Engineer: The target is the SMI1-KNR4 cell-wall protein from Pasteurella: MNKLIKILPILNNPVENIKMDININLPNDYIEFISIYGSGQIDFFLSIFNYASKNDFTQRDLILNDLQSIKTEQPDYCNFNVYPEKNGLYPFGQTDNGDYLLWKTAENINDWTVSIIECRSPEAQHTPYNFVDFLYLLLSKEVGYDAFPEDFPSEKIEFQPA

The starting nanobody is: EVQLVESGGGLVQAGGSLRLFCAASGFTFSDYLIAWLRQAPGKRREWVADINVGGKTFYADSVKDRFTISRDNAKNTVSLQMNSLKPEDTAIYFCARPPGNNLPIWLLYFDNQDYWGQGTQVTVSS

Here is the predicted structure of the unmutated complex.
Amino acid sequence: MNKLIKILPILNNPVENIKMDININLPNDYIEFISIYGSGQIDFFLSIFNYASKNDFTQRDLILNDLQSIKTEQPDYCNFNVYPEKNGLYPFGQTDNGDYLLWKTAENINDWTVSIIECRSPEAQHTPYNFVDFLYLLLSKEVGYDAFPEDFPSEKIEFQPA
Amino acid sequence: EVQLVESGGGLVQAGGSLRLFCAASGFTFSDYLIAWLRQAPGKRREWVADINVGGKTFYADSVKDRFTISRDNAKNTVSLQMNSLKPEDTAIYFCARPPGNNLPIWLLYFDNQDYWGQGTQVTVSS
Repeated sequence: MNKLIKILPILNNPVENIKMDININLPNDYIEFISIYGSGQIDFFLSIFNYASKNDFTQRDLILNDLQSIKTEQPDYCNFNVYPEKNGLYPFGQTDNGDYLLWKTAENINDWTVSIIECRSPEAQHTPYNFVDFLYLLLSKEVGYDAFPEDFPSEKIEFQPA
Repeated sequence: EVQLVESGGGLVQAGGSLRLFCAASGFTFSDYLIAWLRQAPGKRREWVADINVGGKTFYADSVKDRFTISRDNAKNTVSLQMNSLKPEDTAIYFCARPPGNNLPIWLLYFDNQDYWGQGTQVTVSS
């Protein structure tokens, strides 16, 4: 978290701590991220869902339905399960191009790792990184993925609250 | 009602060129990515190219450097310039938009007839 805050600064106006009514079993690093940044986008491109919001739960469910539908329609592309199946994908974000960012779930909630489904192909790319490590490595340009254009992140990375 | 109408297909010799056009109506055209898909006989639909809201273009590897997509938001049109055509490019070409402006293109692999044109045939003879 501390490394991420250095490259994605906290807003000039303090965001009130989002008191998530969290009976949600979600990773601790994600909950800490949302408590710091709240709802919004990184660099006007990468939306991180805030599951204190009912609208973002609705968006999660729409994505889960889309994933289940494409598994049925094109199973040869789909190297993944869909939450709540074992190791199923659980959405946490979306790019403005329609790429999905998801966790590959595990029995230990702090062992969840990031996966990416690009807007042009329903095949998942699995990473070994948790939520915060993935964002840090992505925004520090230590890793790259086809879902993210060469000009992402910008030289001055911003979190745009929503 | 969302409408997408393709034109400009035809028969062409290998190495030749065609320009496809797509006329859109019934939605806020400038808010949407527009894609070209194609379907050869007996094959699944495949993505060819798209142009996003900001005008950035993307191409399948099989058509990169041969095809050029462009849009005119004032006329609600998209075109696909196809150069150096090969017999493998023979297909029905469809103009399409995603069901929502931030949704994945692969949702178009479902039967979403409301977001597709009728298609235009391109035939490339050897």

Analyst: All structures and binding changes here come from a model's assessment of each variant's interface, and none is measured.

Engineer: Numbering each chain sequentially, what happens with N to Y at binder position 102 and F to Y at 110?

Analyst: Both are in CDR3, where N102's backbone hydrogen-bonds to target Q94 and F110 rests against target I70 and E73. Predicted binding is sharply reduced. The model cannot place this binder reliably, so contacts cannot tell us which mutation is responsible.

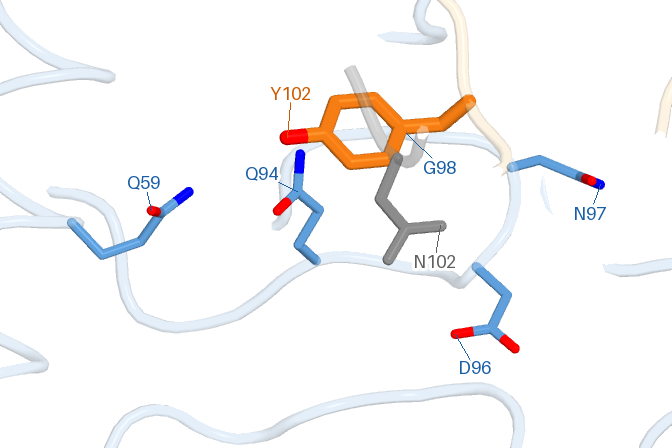
N to Y at position 102 near target Q94, D96 and N97, with the old side chain gray, the new one orange and target residues blue. Here and below, any dashes link polar atoms that lie close in one sampled model; some don't hold up in repeat predictions, and the text doesn't count them.

Engineer: What about L to F at position 107?

Analyst: L107, in CDR3, leans on D66 in a target helix. The mutation is predicted to diminish binding. No dependable binding arrangement emerges; perhaps the rigid ring fits less well than leucine.

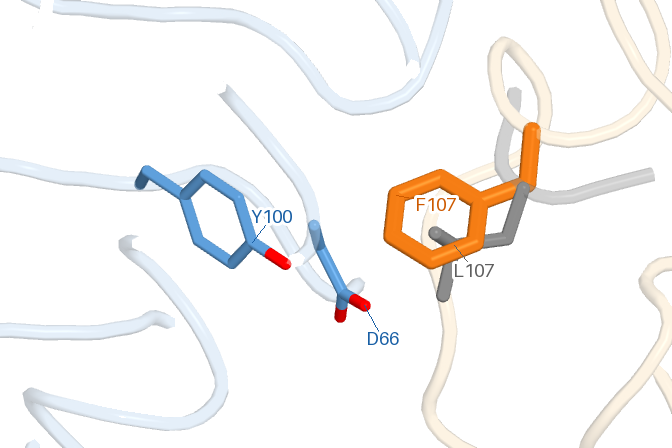
L to F at position 107, beside target D66 and Y100.

Engineer: And N to G at position 101, P to S at 104 and Y to E at 109?

Analyst: In this CDR3 trio, N101 has no stable partner, P104 sits against target Y100 and C119, and Y109 grazes target R120. The calculation strongly disfavors the design. Its placement is uncertain, possibly because adding glycine and removing proline loosens the loop.

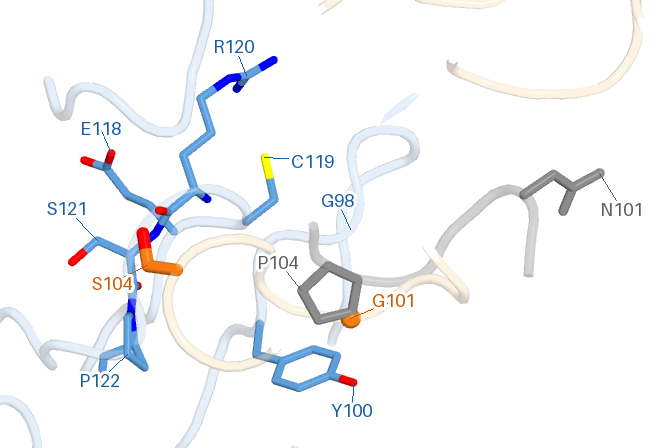
P to S at position 104 and N to G at 101, overlaid on the earlier pose near target Y100 and C119.

Engineer: How do I to Y at position 105 and F to S at 110 fare?

Analyst: I105, in CDR3, touches target C119 and pairs with it backbone to backbone, while F110 covers target I70 and E73. This design is much less likely to bind, by the model. The complex is unresolved, but serine would probably leave I70 poorly covered.

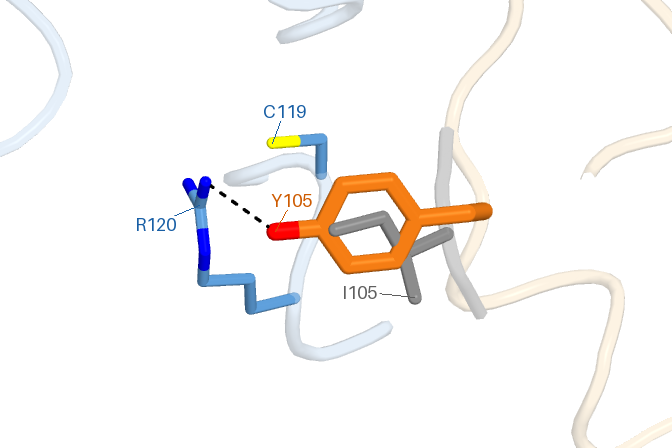
I to Y at position 105, with target C119 and R120.

Engineer: Suppose I to M at position 34 comes with I to P at 105 and F to S at 110?

Analyst: I34, in CDR1, makes no lasting target contact; the other two meet target C119, I70 and E73 as before. The combination is expected to reduce affinity greatly, and gives no reliable pose. Proline lacks a backbone NH and could disrupt the pairing with C119, though losing the ring at 110 may also matter.

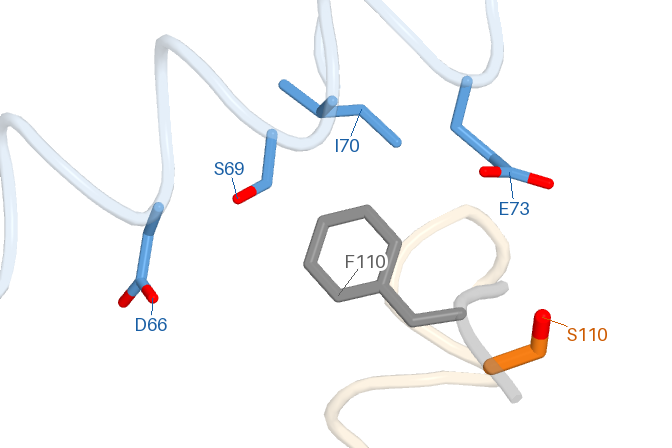
F to S at position 110, overlaid on the earlier pose near target S69, I70 and E73.

Engineer: What does L to S at position 107 do?

Analyst: It replaces the leucine lying against target D66, and predicted binding is reduced. Serine keeps no consistent contact. With phenylalanine also disfavored, a medium-sized aliphatic side chain seems to suit this spot. The starting design remains our template.

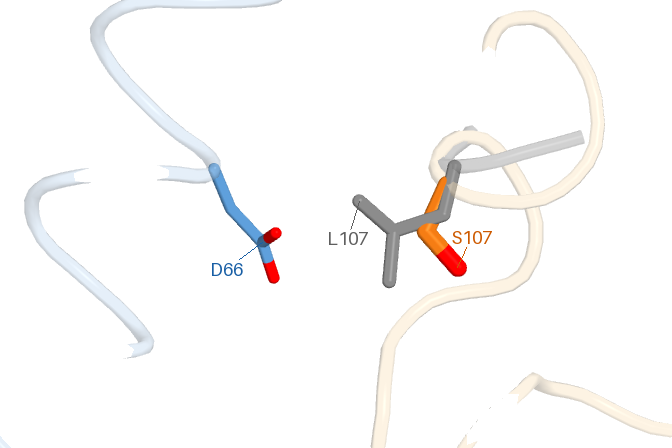
L to S at position 107, beside target D66.

Engineer: What about L to R at position 103 with W to F at 106?

Analyst: In CDR3, L103 only brushes target Q94, N97, G98 and Y100. W106 nestles among target I70, Y100, I117 and C119 through P122, hydrogen-bonding to the backbones of E118 and C119. Predicted binding is improved, and this becomes the template.

R103 lies against target L62 and forms a salt bridge with D66. F106 loses the E118 bond and R120 contact but keeps the rest. Binder R44 also gains a salt bridge to target D76, and binder Y109 meets target P122. Pairing a positive charge with the acidic helix plausibly helps, although the two mutations' effects cannot be separated.

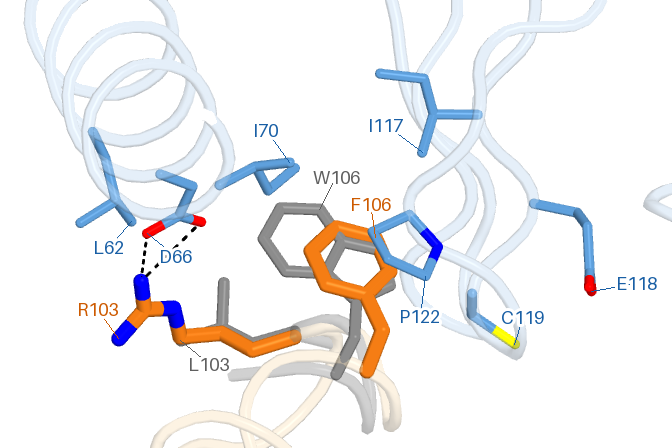
W to F at position 106 and L to R at 103, among target L62, D66, I70 and C119.

Engineer: From that template, how does R to N at position 103 fare?

Analyst: The arginine engages target L62 and D66. Replacing it is predicted to diminish binding. Asparagine merely skims target Q94, G98 and Y100, and the binder shifts: its I105 reaches target I70 and Y100, but its K56 loses a salt bridge to target D151. Arginine's reach and charge therefore appear useful.

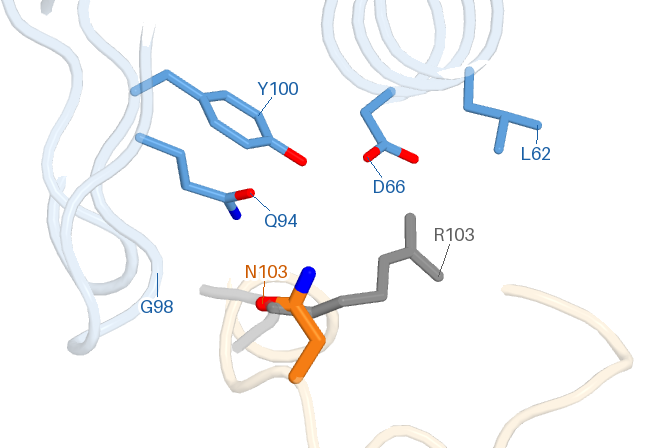
R to N at position 103, with target L62, D66, Q94 and Y100.

Engineer: And I to M at position 34 with F to P at 110?

Analyst: I34 still has no steady partner, whereas F110 spans target S69, I70, E73 and Q74. The design is heavily disfavored by the calculation. Neither new residue holds a target contact, and the binder moves, losing its salt bridges to target D76 and D151. Removing the ring from that helix is the likelier cause, though it is not isolated.

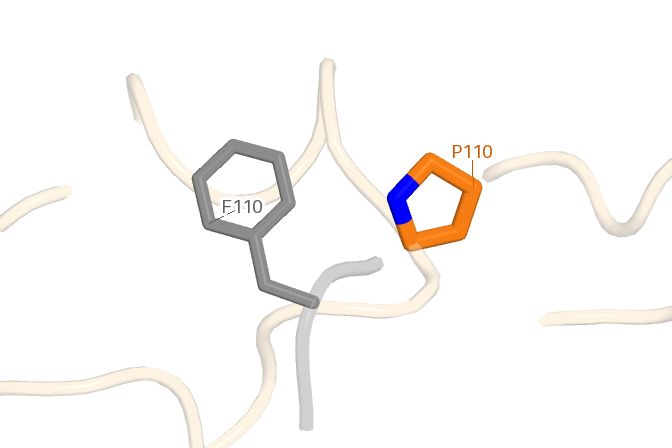
F to P at position 110, with the old binder overlaid on the new pose and no target residue near enough to draw.

Engineer: What happens with F to W at position 58?

Analyst: F58, in CDR2, rests on target R120 and P149. This mutation is expected to enhance affinity substantially, and it joins the template. Tryptophan keeps both contacts and adds a hydrogen bond to the backbone of target D146, while binder K56 gains contact with P149. The indole probably helps by combining a broad face with an NH donor that phenylalanine lacks.

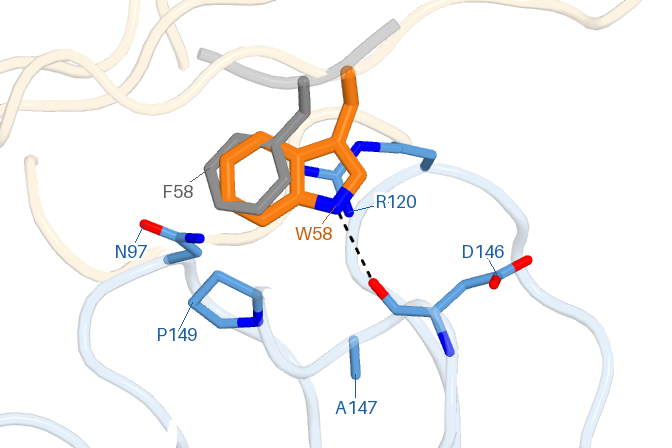
F to W at position 58, near target R120, D146 and P149.

Engineer: How about R to Y at position 103 and P to L at 104?

Analyst: R103 holds target L62 and D66, and P104 fits against target G98, Y100 and C119. Predicted binding falls steeply. There is no trustworthy pose, but tyrosine cannot supply the salt bridge, and leucine may alter the loop's shape.

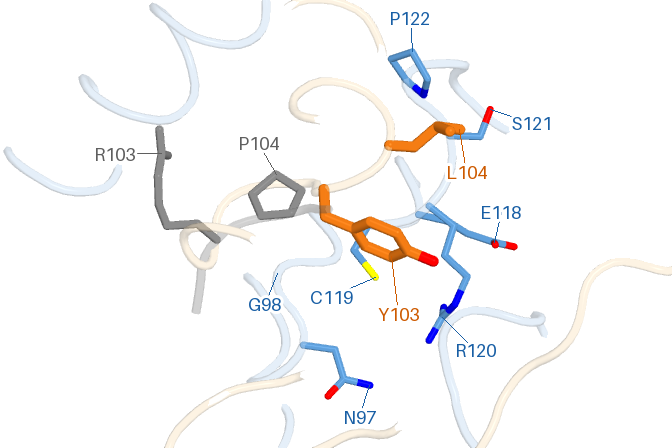
P to L at position 104 and R to Y at 103, overlaid on the earlier pose near target G98 and C119.

Engineer: And P to Y at position 104 with Y to N at 109?

Analyst: P104 has those same partners, while Y109 touches target P122 and hydrogen-bonds to the backbone of target R120. By the model, binding is far less likely. The binder's position is unclear; a bulky ring may crowd the proline's site, and asparagine may be too short to replace tyrosine.

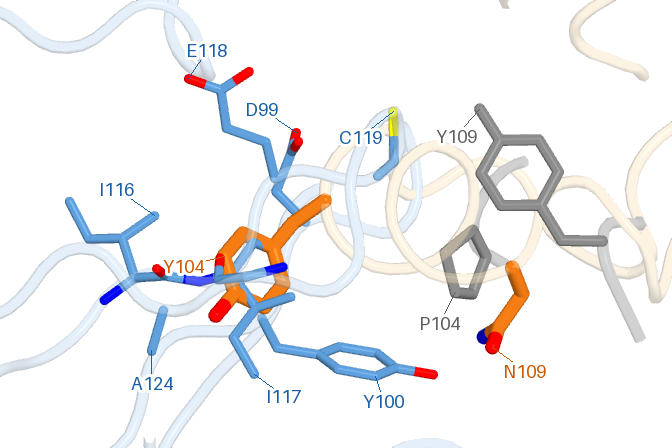
P to Y at position 104 and Y to N at 109, overlaid on the earlier pose near target Y100, I117 and C119.

Engineer: What of L to G at position 33, W to Y at 58 and L to T at 107?

Analyst: L33, in CDR1, contacts target N97; W58 engages target R120, D146 and P149; L107 meets target D66. The set is predicted to diminish binding markedly. Glycine loses its contact, tyrosine retains only R120, and threonine scarcely reaches D66. Binder N52 also lets go of N97. Several losses probably add up.

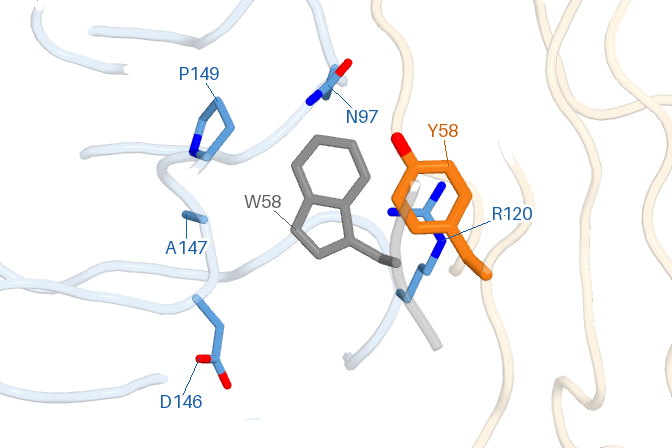
W to Y at position 58, with target N97, R120, D146 and P149.

Engineer: What about K to N at position 56, N to P at 101 and Q to E at 113?

Analyst: K56, in CDR2, touches target P149 and forms a salt bridge with D151. N101 and Q113, in CDR3, have no stable target partners. The calculation favors this design, making it the template.

N56 keeps P149 without the salt bridge, P101 grazes target D96, and E113 remains unengaged. Binder N102 and Y109 gain hydrogen bonds to target D96 and Q74 respectively, and binder I105 moves its packing from target C119 to R120. Proline might steady the loop, but the contacts single out no mutation.

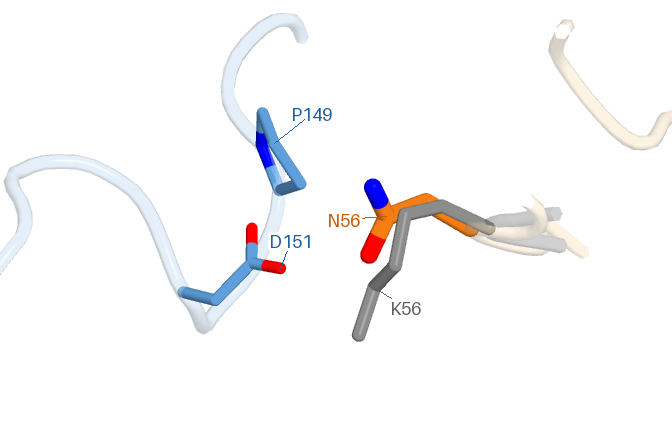
K to N at position 56, beside target P149 and D151.

Engineer: And R to L at position 103, F to D at 106 and Y to I at 109?

Analyst: R103 engages target L62, D66 and now Y100. F106 fills the site around target I70, I117 and C119, and Y109 meets target Q74, R120 and P122. Predicted binding is greatly reduced. No convincing complex emerges. Burying aspartate in a largely nonpolar site is probably costly, on top of losing the arginine's charge and the tyrosine's ring.

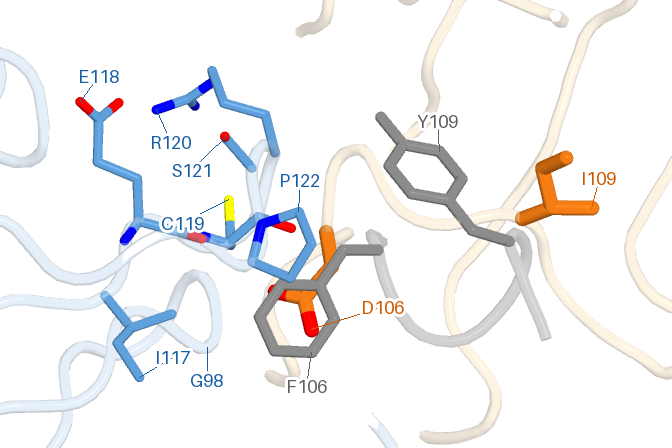
F to D at position 106 and Y to I at 109, overlaid on the earlier pose near target I117, C119, R120 and P122.

Engineer: Which design comes out best overall?

Analyst: The one carrying N56, W58, P101, R103, F106 and E113, with predicted binding much improved over the start: EVQLVESGGGLVQAGGSLRLFCAASGFTFSDYLIAWLRQAPGKRREWVADINVGGNTWYADSVKDRFTISRDNAKNTVSLQMNSLKPEDTAIYFCARPPGPNRPIFLLYFDNEDYWGQGTQVTVSS

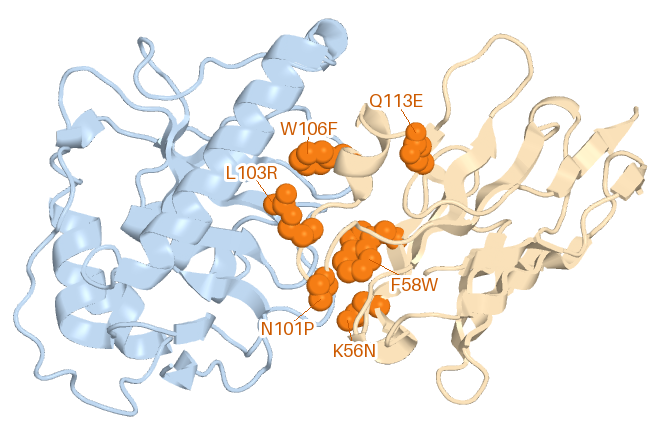
The whole final complex, with the target pale blue, the binder pale orange and side chains that differ from the start as orange spheres.

Engineer: So what does this target want from a binder?

Analyst: The predictions favor a CDR3 that pairs its backbone with target C119 through positions 105 and 106, with an aromatic ring at 106 among target I70, Y100, I117 and P122. Around that, they favor arginine at 103 and leucine at 107 against target D66. Proline at 104, tyrosine at 109 and phenylalanine at 110 also look worth keeping, though that evidence comes from combined mutations.

Outside CDR3, the model prefers tryptophan at 58, for both packing and hydrogen bonding. Binder W47 and D50 hold target R120, and binder L33 and N52 hold target N97. The calculation disfavors designs that remove the charge at 103, replace the proline at 104, put serine or phenylalanine at 107, or strip the rings from 106, 109 or 110.